# Side-chain replacements in a nanobody against a bacterial zinc-finger protein

The target was the ubiquitin-hydrolase Zn-finger-containing protein from Micrococcaceae, possibly a single domain of it.

Target sequence: MENRSNNRPIPGISLSSVPSGTGCLECLSGAEPGWWVHLRRCAQCGHIGCCDSSPSQHASAHARTLGHPVITSYEPEEDWFYETNTKKFFRGPRLPDPQSRPLEQPVPAPAEKVPTDWRERIHR

Starting nanobody, numbered sequentially along the chain: DVQLQASGGGSVQAGGSLRLSCVASQNVSDFETVGWYRQVPGSQRERVALIVGDLANPAGSVEGRFTISRDNAKNSIYLQMNNLKPEDSAVYYCRAVDYFVYWGQGTQVTVSS

All structures and binding effects described here were model predictions, and experiments might show something different.

## Round 1: L55F and Y99N

The paired replacements L55F and Y99N were predicted to impair binding relative to the starting design. In CDR2, F55 kept leucine's contacts with target F89 and F90 and reached R91, although binder N57 lost its packing there. In CDR3, N99 touched target W118 and I122 but gave up tyrosine's contact with V37 and backbone hydrogen bond to H38, a plausible cost. The starting design remained the reference.

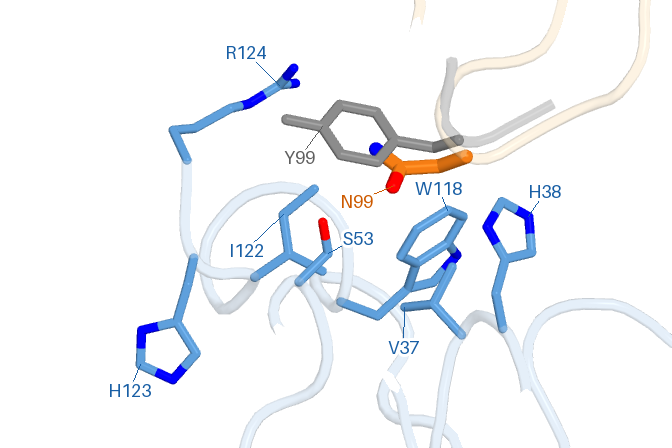
Y99N near target V37, H38, W118 and I122, with the old side chain gray, the new one orange and target residues blue. In every panel, a dashed line is a polar contact in that particular model; a bond that most other predictions lack is treated as absent in the text.

## Round 2: L55Y and D98L

With L55Y and D98L, the modelled interface improved greatly, and this design became the reference. Y55 still lay against target F89 and F90 and added a hydrogen bond to the R91 backbone. The backbone of binder P58 also bonded to R91, while N57 lost its packing there. Binder L98, like the aspartate before it, only grazed target H38. The added bonds offered an explanation, but neither replacement could be credited alone.

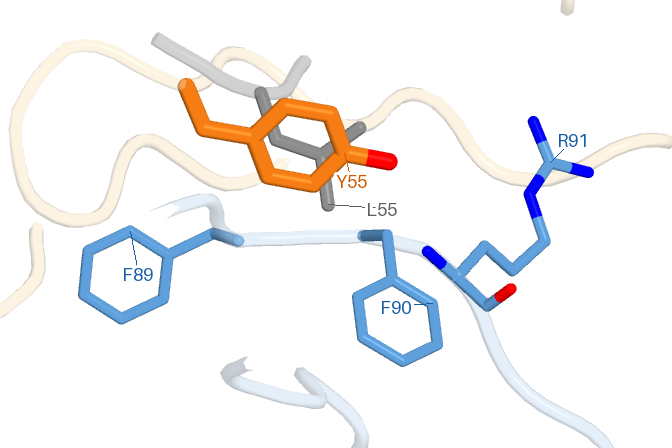
L55Y beside target F89, F90 and R91.

## Round 3: T33Y and L98S

The variant carrying T33Y and L98S came out far behind in the prediction and was discarded. It could not be placed reliably on the target. In the reference, T33 of CDR1 had only brushed target E78 and W80, and L98 had scarcely reached H38, so these contacts did not explain the result.

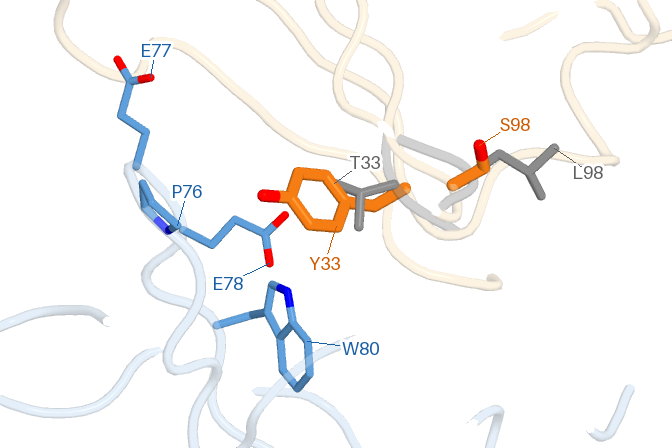
T33Y and L98S laid onto the earlier design's pose, with target P76, E77, E78 and W80.

## Round 4: V52I and N57D

Predicted binding was stronger after the CDR2 replacements V52I and N57D, and both entered the reference. Isoleucine retained valine's contacts with target W80 and F89, perhaps filling the space between these rings better. Whereas N57 had been only marginally in contact, D57 rested against target R91 and formed a salt bridge with it, at the price of lying near the like-charged D79. Either change might have supplied the gain.

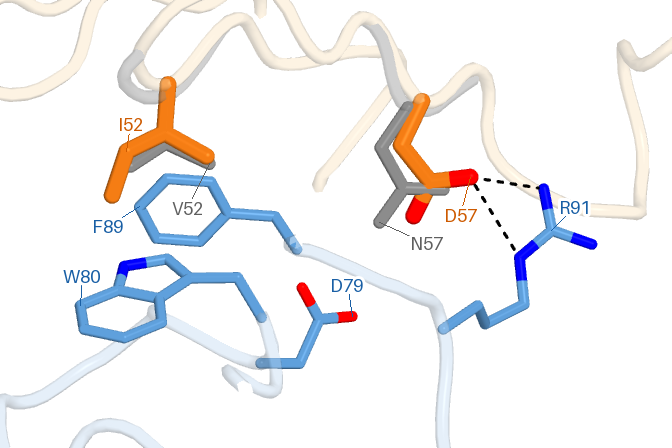
V52I and N57D among target D79, W80, F89 and R91.

## Round 5: A59T and V97L

A59T together with V97L proved far inferior by the score, and neither was kept. Binder T59 lost alanine's faint contact with target R91, while L97 pressed against H38, which valine had only skimmed. Binder E32 and L50 gained contacts with target H38 and W80, respectively. However, binder Y55 lost both F90 and its bond to the R91 backbone, and R47 no longer leaned on D79. These losses may have outweighed the gains.

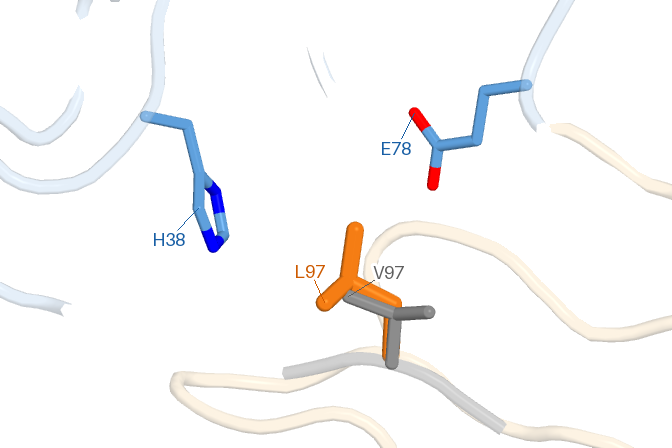
V97L near target H38 and E78.

## Round 6: I52V and Y55I

The modelled interface deteriorated sharply with I52V and Y55I, leaving the reference unchanged. V52 still met target W80 and F89, but I55 retained only F89. Binder D57 and E63 lost their salt bridges to target R91, and Y99 left V37, although E32 gained a hydrogen bond to H38. Since valine had served at position 52 in an earlier reference, the shorter, branched residue at 55 was the likelier cause.

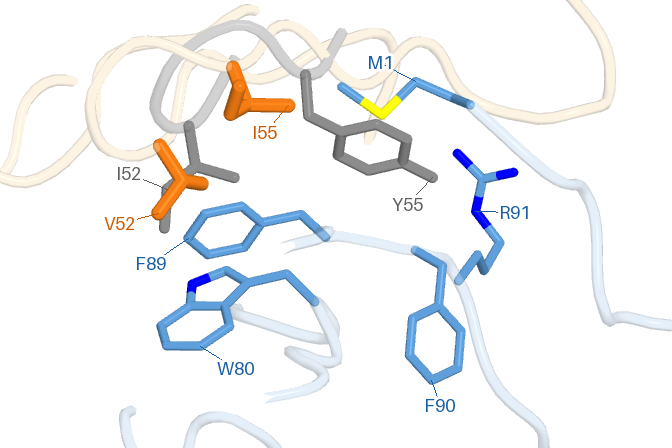
Y55I and I52V with target W80, F89, F90 and R91.

## Round 7: E32D and P58V

E32D and P58V left predicted binding essentially unchanged, and the reference stood. The shorter D32 in CDR1 lost the salt bridge to target R40 but also escaped the like charge of E78, effects that may have cancelled. V58 preserved the hydrogen bond to target R91, consistent with a bond made through the binder's backbone. Binder R47 lost its packing against target D79.

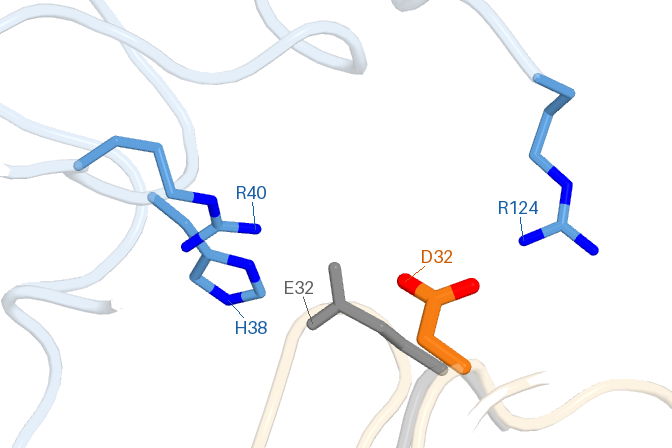
E32D near target H38, R40 and R124.

## Round 8: Y55L and L98S

Combining Y55L with L98S was predicted to impair binding severely, and the pair was rejected. No dependable pose emerged. Leucine lacked the hydroxyl with which Y55 could bond to the target R91 backbone, yet the starting design had bound in the model with L55. L98S had now appeared in two variants without a reliable pose, which cast suspicion on it without isolating it.

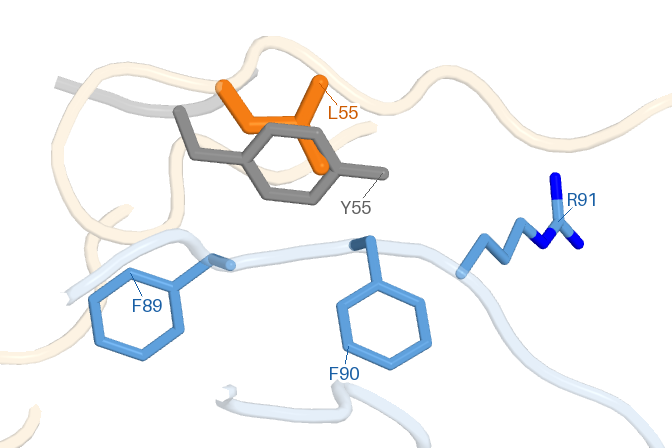
Y55L beside target F89, F90 and R91.

## Round 9: T33S and V97P

The design with T33S and V97P fell far behind in the prediction and was set aside. Its position on the target was uncertain. The original residues had made only glancing contacts, T33 with target E78 and W80, and V97 with H38 and E78. Proline may have distorted CDR3 by restricting its backbone, but the contacts themselves gave no explanation.

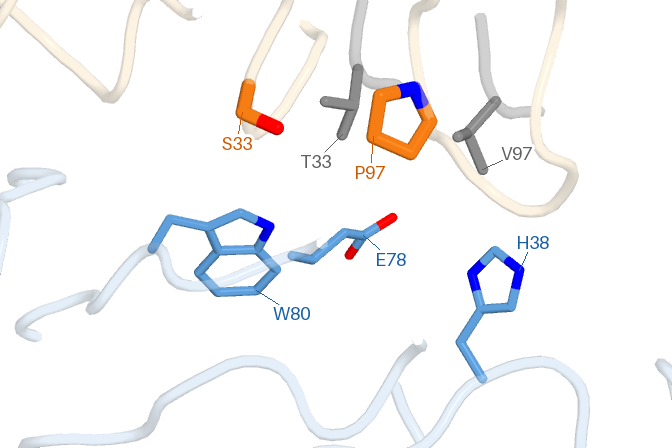
V97P and T33S with target H38, E78 and W80.

## Round 10: D57Y and Y99E

Predicted binding was much weaker with D57Y and Y99E, so the reference was retained. Y57 lay against target W80 instead of pairing with R91. In the reference, Y99 had touched target V37, W118 and I122 and formed hydrogen bonds with H38 and R124; E99 kept only W118 and added a salt bridge to R119. Binder Y55 and R95 also lost their bonds to the target backbone. A charged side chain seemed a poor substitute for a ring on this largely hydrophobic patch.

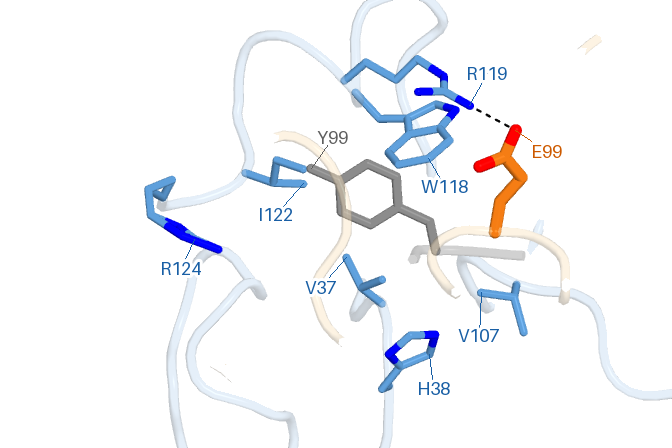
Y99E among target V37, H38, W118, R119, I122 and R124.

## Round 11: Y55K and F100N

Y55K and F100N caused a large deterioration of the modelled interface and were not adopted. The nanobody shifted, with K55 meeting target Y82 instead of F89, F90 and R91. N100 lost phenylalanine's light contacts with target V107, W118 and R119. Binder E32 and R47 found new partners, but framework Y37 and R45 both released target E77. Lysine plausibly suited neither the target's aromatic rings nor the positive R91.

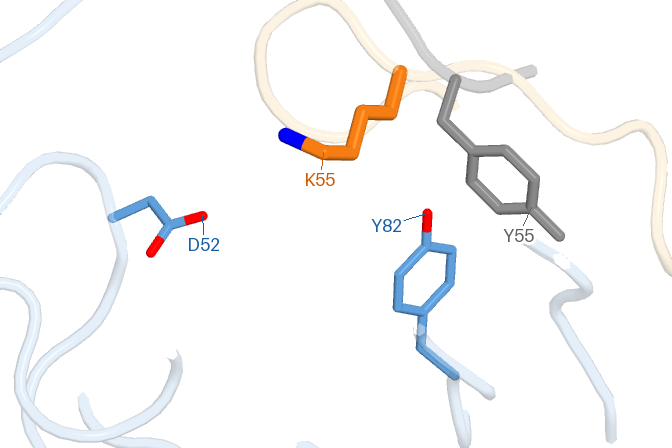
Y55K with target D52 and Y82, the old binder laid onto the new pose.

## Round 12: R95S and Y99F

The CDR3 pair R95S and Y99F was markedly inferior by the score and was dropped. The model gave no trustworthy arrangement of the complex. Serine could not reproduce the salt bridge from R95 to target E78 and was probably too short to reach the P76 backbone. Phenylalanine kept the ring at 99 but lacked a hydroxyl for bonding to target R124. The two effects could not be separated.

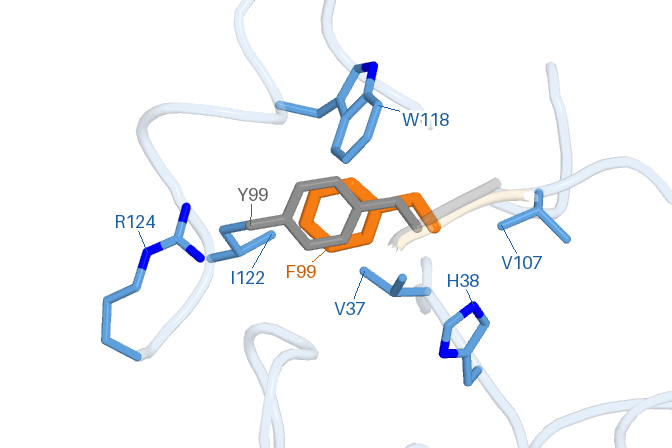
Y99F laid onto the earlier design's pose, with target V37, H38, W118, I122 and R124.

## Round 13: E32D and P58T

With E32D and P58T, the design came out about level in the prediction and did not displace the reference. D32 made no persistent target contact, T58 maintained the backbone hydrogen bond to target R91, and binder R47 again lost its packing against D79. As in round 7, neither the salt bridge to target R40 nor proline at 58 appeared essential.

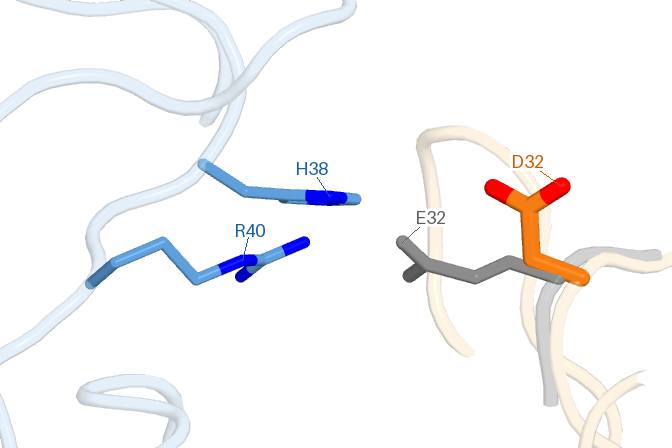
E32D near target H38 and R40.

## Round 14: I52H and D57G

I52H and D57G were predicted to impair binding substantially, and neither was carried forward. H52 stayed against target W80 and F89 and even added a hydrogen bond to W80, but G57 lost hold of R91. Binder Y55 and E63 also lost their polar links to R91, and Y99 left target V37. A polar ring at 52 or a more flexible backbone at 57 might have unsettled CDR2.

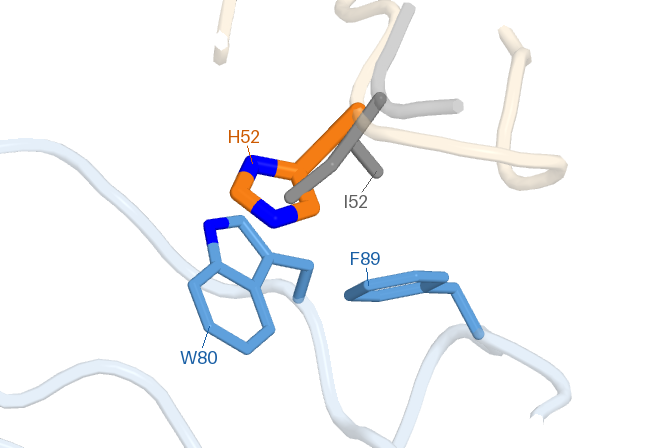
I52H beside target W80 and F89.

## Round 15: I52S and P58L

Replacing I52 with serine and P58 with leucine made predicted binding far weaker, so the reference held. S52 touched target F89 but no longer W80, and L58 lost the backbone bond to R91. Binder R45 lost its salt bridge to target E77, while R47 and D57 lost packing against D79 and R91, respectively. Given the earlier tolerance at 58, the small, polar serine was the more probable cause, although leucine was not cleared.

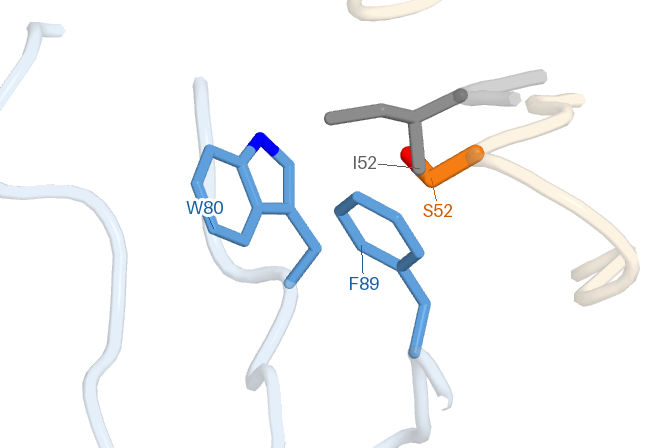
I52S beside target W80 and F89.

## Round 16: Y55F and D57S

Y55F with D57S was about equal by the score, and the reference was kept. F55 lay against target F89, F90 and R91 without tyrosine's hydrogen bond. S57 gave up the salt bridge to R91 but also removed a negative charge near target D79. This suggested that the ring at 55 mattered more than its hydroxyl, and that the charge at 57 was dispensable in this combination.

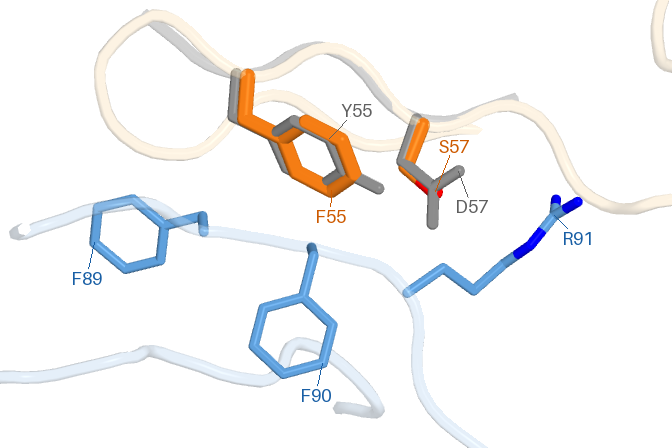
Y55F and D57S with target F89, F90 and R91.

## The resulting design

The best design was the reference established in round 4, carrying V52I, L55Y, N57D and D98L. It came out far ahead of the starting nanobody in the prediction, with a confidently modelled interface.

Final sequence: DVQLQASGGGSVQAGGSLRLSCVASQNVSDFETVGWYRQVPGSQRERVALIIGDYADPAGSVEGRFTISRDNAKNSIYLQMNNLKPEDSAVYYCRAVLYFVYWGQGTQVTVSS

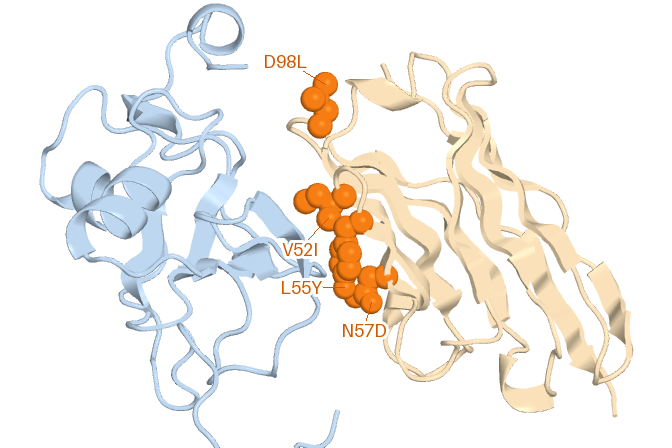
The whole final complex, with the target pale blue, the binder pale orange and side chains differing from the start as orange spheres.

## What the predictions favored

Because replacements came in pairs, preferences at single positions remained inferences. In CDR2, the predictions favored an aliphatic residue at 52, with isoleucine in the best design, against target W80 and F89, and an aromatic ring at 55 against F89 and F90. Target R91 was held by binder Y55, D57, E63 and the backbone at 58. Serine was tolerated at 57 alongside F55, as were valine and threonine at 58 alongside D32.

The target's acidic loop, E77 to D79, was matched by binder R45, R47 and R95, with Y37 and W103 also engaging E77. In CDR3, the predictions favored keeping tyrosine at 99 against target V37, W118 and I122, and leucine at 98, although contacts did not explain the latter.

Changes to avoid, each seen only in poorly performing pairs, included polar residues at 52, isoleucine or lysine at 55, glycine or tyrosine at 57, and serine at 95 or 98. The same applied to every replacement tried at 33, 59, 97, 99 and 100, even where the original residue made little contact with the target.